Q: What is the target, and where does the binder sit on it?

A: It is a SEC-C domain-containing protein from Bacillota, or possibly one domain of it. The binder, a nanobody, sits on a mostly helical surface with aromatic, aliphatic and charged side chains. All structures and binding effects here are computed predictions, not measurements.

Q: The target sequence is: MSLHRRWSEWIGGQTDDTFDAFWEEYSSAEERIYRDILQRYPAVPQGILGELAESYGIEPVLYMGFLDGINSSLKEPLPLEKFDEQSEFTLDIDYDVLLFNMHVAAADYLYGLEEWDRVFSADEQEAIYSRYRRSKTVIREPKIGRNDPCPCGSGKKYKKCCGKDA

The starting nanobody is: QLQLVESGGGLVQAGGSMRLSCAASGSIRNYIMGWHRQAPGKQRELVAAIVGGGTYYDDSVKGRFTISRDNTKNTVYLQMNSLKVEDTAVYYCARRRVGSFVDDYWGQGTQVTVSS

Folding the sequences together gives this model.
Amino acid sequence: MSLHRRWSEWIGGQTDDTFDAFWEEYSSAEERIYRDILQRYPAVPQGILGELAESYGIEPVLYMGFLDGINSSLKEPLPLEKFDEQSEFTLDIDYDVLLFNMHVAAADYLYGLEEWDRVFSADEQEAIYSRYRRSKTVIREPKIGRNDPCPCGSGKKYKKCCGKDA
Amino acid sequence: QLQLVESGGGLVQAGGSMRLSCAASGSIRNYIMGWHRQAPGKQRELVAAIVGGGTYYDDSVKGRFTISRDNTKNTVYLQMNSLKVEDTAVYYCARRRVGSFVDDYWGQGTQVTVSS
Repeated sequence: MSLHRRWSEWIGGQTDDTFDAFWEEYSSAEERIYRDILQRYPAVPQGILGELAESYGIEPVLYMGFLDGINSSLKEPLPLEKFDEQSEFTLDIDYDVLLFNMHVAAADYLYGLEEWDRVFSADEQEAIYSRYRRSKTVIREPKIGRNDPCPCGSGKKYKKCCGKDA
Repeated sequence: QLQLVESGGGLVQAGGSMRLSCAASGSIRNYIMGWHRQAPGKQRELVAAIVGGGTYYDDSVKGRFTISRDNTKNTVYLQMNSLKVEDTAVYYCARRRVGSFVDDYWGQGTQVTVSS
């Protein structure tokens, strides 16, 4: 069974009684790995999967969990389904995308890491956060015309009620 | 593909209660399920999340709101008590796969309006 399949099955095997312990283990490992990566910036993380996992004191399946999370933030996604403990790789991280995605995930324990200051200035971090905020403006442009009854039930036209700020 | 449909919103007086539901067309077990809200002129913010038995609440709603789920019905709930005018917002349900930084799916939202 592939390492990526083992990761997926480990998540899927959690029960309501076991998930909290699993989450604490996973999120703690994830935080340690990201802190180290940011602290070593601009060094490019690389090596053999099993050796990298060992260096953080975690099982290879948990390190695969970290790879699964960061993969969407790499300049070129890794073929994680083909990886095993002997796989050698380089993490070609797009740090702007990574920080943006951490906001998308509401991962405050990650985007709040002090070590981000080694990668981006405070102004750059704020700009990335501001870009995230704009991307999350929900375009729930109602099919409600400006002169339609407001959906709040006030009896007013949309443009004179909930649509005033539109 | 997966659909998330929020319901239960509407008009309520301050001090009142309301329960929101988010029905998913597929499994929510072992996913991070969250409720977000966006008030007029404000940023969308995470209000509550549930993953396994663990819950998260924004400080502004802690003690007043309760997130829960029923895996057999693929439904997530947000019980909102002691509602305040500042809770007025469009409330959205979202699903995220554990290990991913990107949300898989969002609902269309349901309006909650709290009158004084």

Numbering runs sequentially along each chain, not by an antibody scheme. Each variant is compared with the template, meaning the best design so far. How does Gly54→Lys in the binder's CDR2 fare?

A: It ranks higher and becomes the template. The glycine's backbone hydrogen bonds to target Asp20, whereas the lysine lies against target Trp23 and forms a salt bridge with Glu24. A long hydrocarbon stem with a positive tip plausibly suits an aromatic ring beside an acid. The pose shifts, costing binder Asn30 and Phe101 some contact.

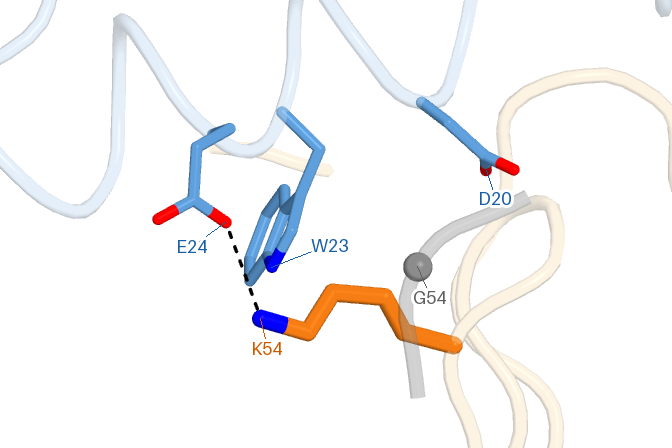
Gly54→Lys, with the old residue in gray, the new one in orange, and target Asp20, Trp23 and Glu24 in blue. Only one of the repeated predictions is pictured each time, with dashes for its possible hydrogen bonds; the discussion ignores those that don't recur across predictions.

Q: What about Val51→Phe, also in CDR2?

A: That variant ranks lower, so valine stays. Valine rests against target Phe19 and Trp23; phenylalanine keeps Phe19 and reaches Ile11 but leaves Trp23. As the pose moves, binder Arg29 loses its salt bridge to target Asp16, and binder Asn30 trades hydrogen bonds to the target backbone for packing. The ring may be too bulky to let the neighboring loop sit as before.

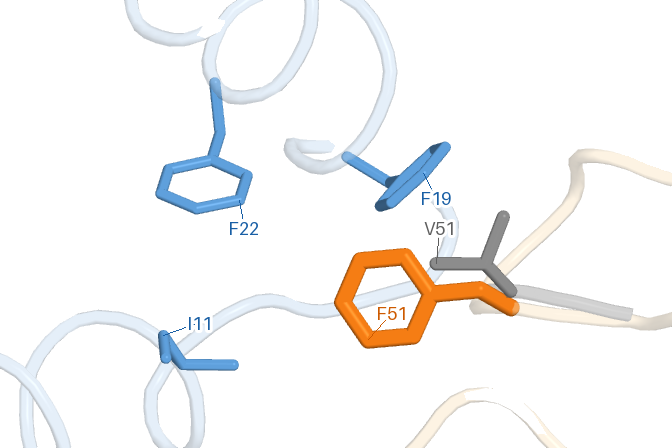
Val51→Phe near target Ile11, Phe19 and Phe22, with the old binder laid onto the new pose.

Q: And Gly52→Asp, one position along?

A: It ranks far lower and is not kept. Gly52 only grazes target Phe19 and Asp20, and with aspartate the binder cannot be placed reliably, so there are no new contacts to interpret. Crowding and repulsion from Asp20 are both possible causes.

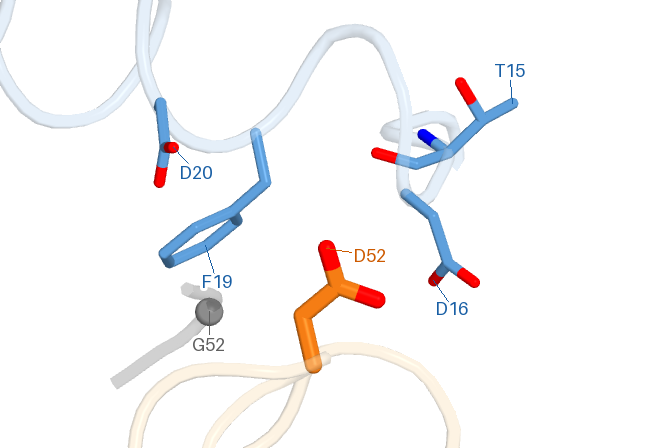
Gly52→Asp with target Thr15, Asp16, Phe19 and Asp20.

Q: In CDR1, what does Arg29→Glu do?

A: This variant also falls far below the template. Arginine pairs with target Asp16, while glutamate finds no stable partner and would be expected to repel that acid. The pose shifts, and binder Ile32 and Val51 both lose their packing against target Trp23, so the cost seems to spread beyond the salt bridge.

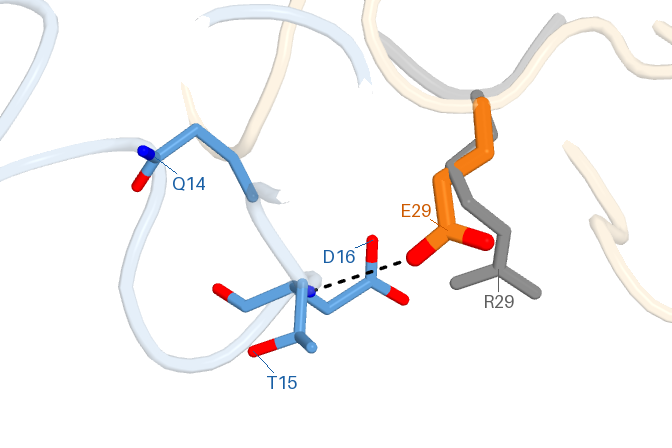
Arg29→Glu beside target Gln14, Thr15 and Asp16.

Q: How does Val98→Thr in CDR3 compare?

A: It ranks lower, and the template stands. Valine sits among target Ile11, Phe19, Phe22, Trp23 and Tyr26, of which threonine, in a shifted pose, retains only Ile11 and Trp23. The side chains have similar shapes, but threonine puts a hydroxyl in place of a methyl, probably a poor match for this hydrophobic pocket.

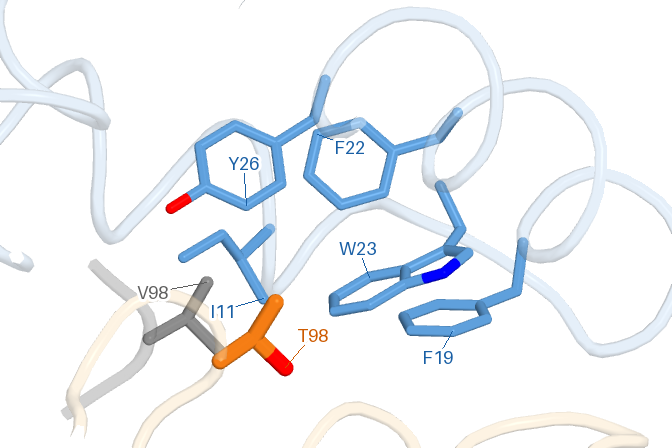
Val98→Thr among target Ile11, Phe19, Phe22, Trp23 and Tyr26.

Q: Back in CDR2, what happens with Gly53→Ser?

A: The variant ranks higher, so Ser53 joins Lys54 in the template. The backbone hydrogen bond to target Asp20 survives, and the serine hydroxyl adds its own bond to the same residue. A small donor beside a carboxylate is a likely reason for the gain. The adjusted pose also brings binder Val98 against target Trp7 and binder Phe101 against target Gly69.

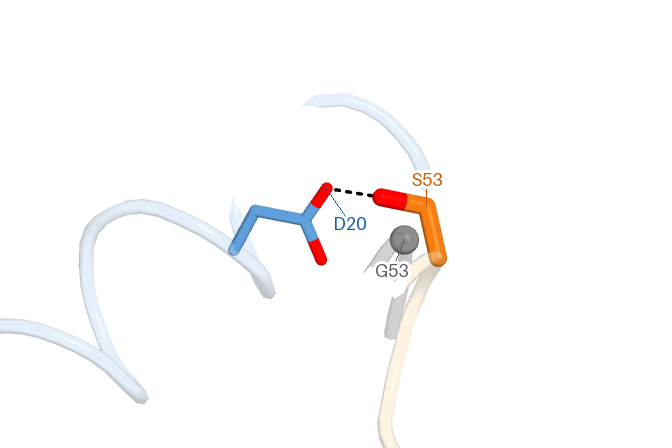
Gly53→Ser next to target Asp20.

Q: What about Asp103→Leu in CDR3?

A: It ranks about level with the template and is not carried forward. Neither side chain makes lasting contact with the target. The pose shifts and the binder's framework residue Leu46 meets target Ala106, without a clear benefit.

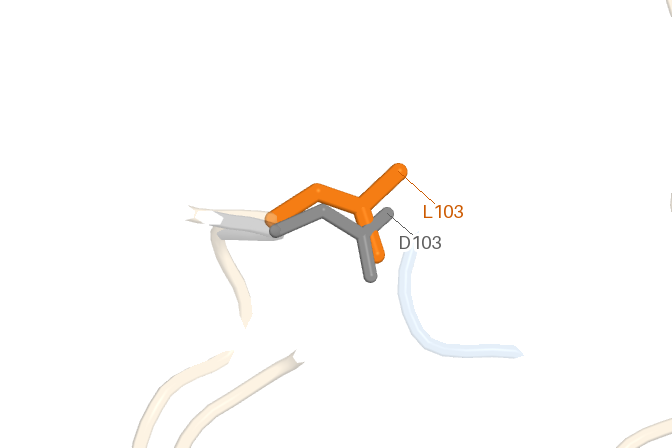
Asp103→Leu, with the old binder laid onto the new pose and no target residue close enough to draw.

Q: And Gly99→Thr in the same loop?

A: That one ranks lower, so glycine remains. Gly99 makes a backbone-to-backbone hydrogen bond with target Gly69. Threonine gives this up, instead touching target Trp7, Tyr26 and Asp68 and hydrogen bonding to Asp68. Next door, binder Val98 loses target Trp7, Ile11 and Phe22. The new contacts apparently do not repay the lost bond and the disturbed pocket.

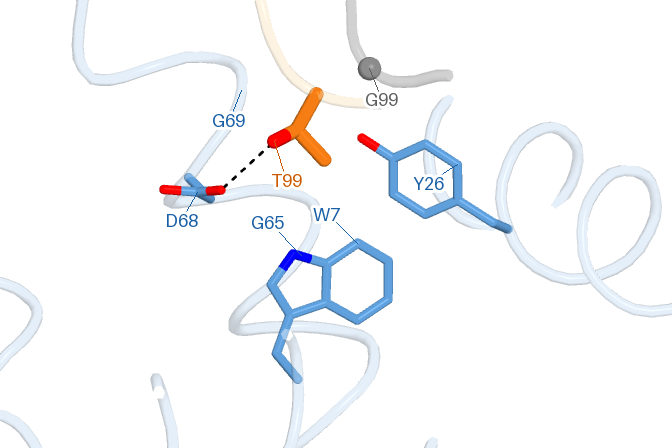
Gly99→Thr with target Trp7, Tyr26, Gly65, Asp68 and Gly69.

Q: Where does Val98→Met rank?

A: Far lower than the template. Methionine holds on to target Ile11, Phe19 and Trp23 but misses Trp7, Phe22 and Tyr26, and binder Asn30 loses its contacts with target Gln14. Taken with the threonine variant, this suggests that the pocket favors both a nonpolar surface and a compact, branched shape. Valine has both and stays.

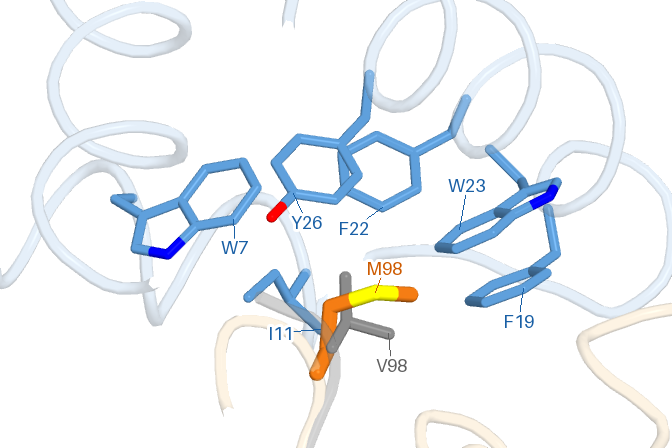
Val98→Met among target Trp7, Ile11, Phe19, Phe22, Trp23 and Tyr26.

Q: What does Gly99→Ser do?

A: The ranking is essentially unchanged, and the template keeps glycine. Serine preserves the backbone bond to target Gly69 and adds packing and hydrogen bonds with Trp7 and Asp68. In the shifted pose, binder Val98 loses target Trp7 while binder Leu46 gains target Ala106. Serine seems small enough to fit where branched threonine does not, but its extra contacts bring no net gain.

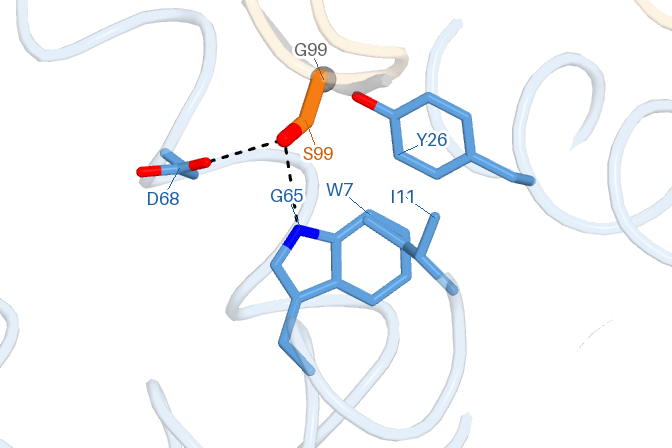
Gly99→Ser with target Trp7, Ile11, Tyr26, Gly65 and Asp68.

Q: With Ser53 in place, how does Lys54→Gly fare?

A: It ranks lower, so lysine is retained. In this template lysine leans on target Trp23, although the Glu24 salt bridge is absent, and glycine has no persistent contact at all. That suggests the lysine's stem contributes, and its value is not just its charge.

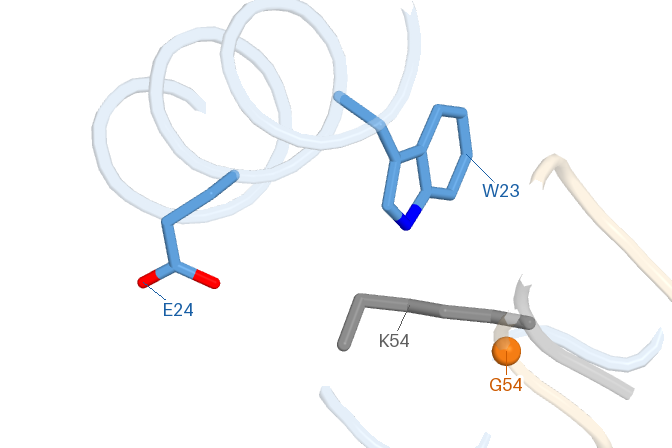
Lys54→Gly beside target Trp23 and Glu24.

Q: And Gly99→Leu?

A: This substitution ranks far lower and is dropped. Where glycine bonds to the backbone of target Gly69, leucine yields no dependable model of the complex. With serine tolerated and threonine lower, the simplest inference is that position 99 has very little room.

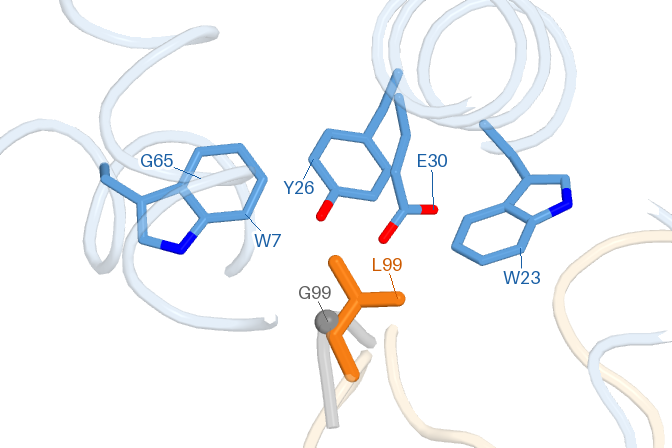
Gly99→Leu with target Trp7, Trp23, Tyr26, Glu30 and Gly65.

Q: What happens with Asp103→Pro?

A: It ranks higher and becomes the template. Aspartate has no settled contact, and proline only brushes target Val104. The pose shifts and binder Leu46 meets target Ala106, but that also happens with leucine at 103, which removes the same charge without a gain. The contacts therefore do not explain the result. Proline's restricted backbone may help hold CDR3 in a suitable shape.

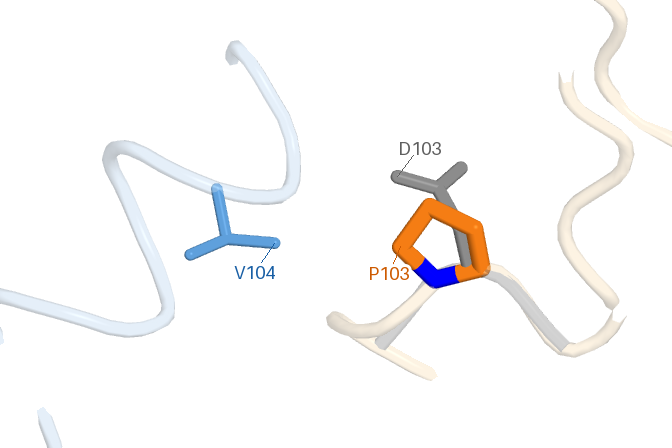
Asp103→Pro near target Val104, with the old binder laid onto the new pose.

Q: How about Asn30→Asp in CDR1?

A: The variant ranks lower, so asparagine stays. It hydrogen bonds to the backbone of target Ile11 and Gln14 and lies against Gln14 and Phe19. Aspartate merely touches Ile11 and Gly12, and in the altered pose binder Val98 loses target Phe19. An amide can donate hydrogen bonds to backbone carbonyls and a carboxylate cannot, which probably accounts for the difference.

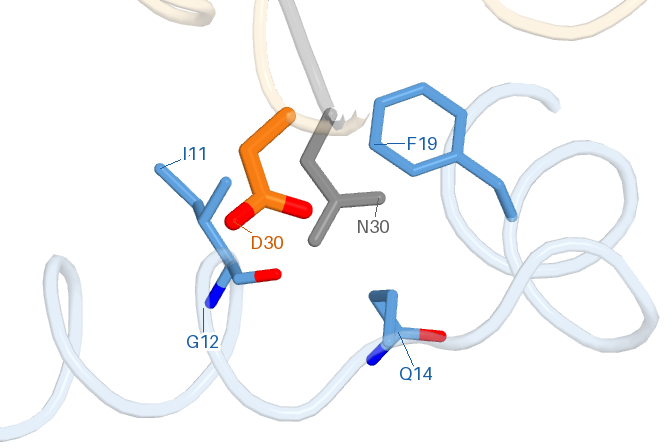
Asn30→Asp with target Ile11, Gly12, Gln14 and Phe19.

Q: And Arg29→Ile?

A: It ranks below the template. Isoleucine sits against target Thr15 and Asp16 but cannot replace arginine's salt bridge. The pose moves, binder Asn30 rearranges its contacts, and binder Gln43 in the framework lets go of target Arg134. A drop with a neutral residue and a large drop with an acidic one are consistent with a preference for positive charge here.

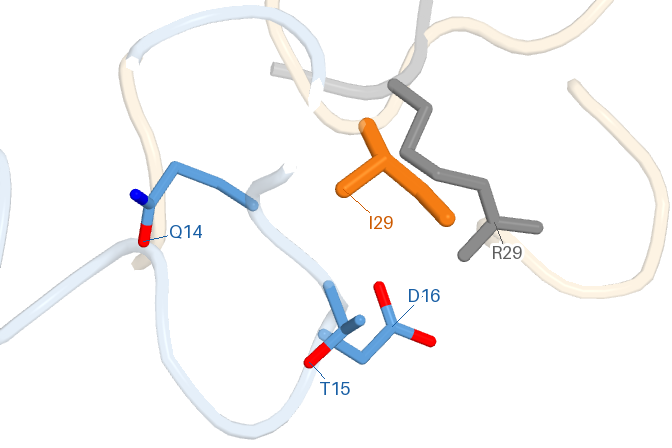
Arg29→Ile beside target Gln14, Thr15 and Asp16.

Q: Which design ranks highest overall?

A: The one carrying Gly53→Ser, Gly54→Lys and Asp103→Pro. It ranks far higher than the start, and its interface is predicted with confidence. Its sequence is: QLQLVESGGGLVQAGGSMRLSCAASGSIRNYIMGWHRQAPGKQRELVAAIVGSKTYYDDSVKGRFTISRDNTKNTVYLQMNSLKVEDTAVYYCARRRVGSFVPDYWGQGTQVTVSS

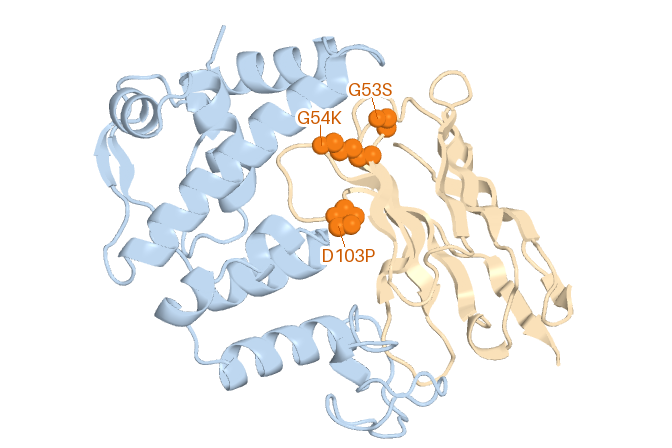
The whole final complex, with the target in pale blue, the binder in pale orange, and binder Ser53, Lys54 and Pro103 as orange spheres.

Q: So what does this target want from a binder?

A: The predictions favor closely fitted hydrophobic contacts bordered by matched polar ones. In CDR3, that means a compact, nonpolar valine at 98 for the target's aromatic pocket, glycine or serine at 99 to keep the backbone bond with target Gly69, and proline at 103. Binder Phe101 packs around target Tyr34, Met102 and Ala105, binder Arg97 pairs with target Asp68, and the framework meets the target's Arg133 to Thr137 stretch, though no variant tests those binder positions.

In CDR1 and CDR2, the models favor valine at 51 against target Phe19 and Trp23, an amide at 30 for the target backbone, and partners for the target's acids: Arg29 for Asp16, Ser53 for Asp20 and Lys54 for Glu24. They disfavor acidic residues at binder positions 29, 30 and 52, extra bulk at 51 and 99, and a polar or long, flexible side chain at 98.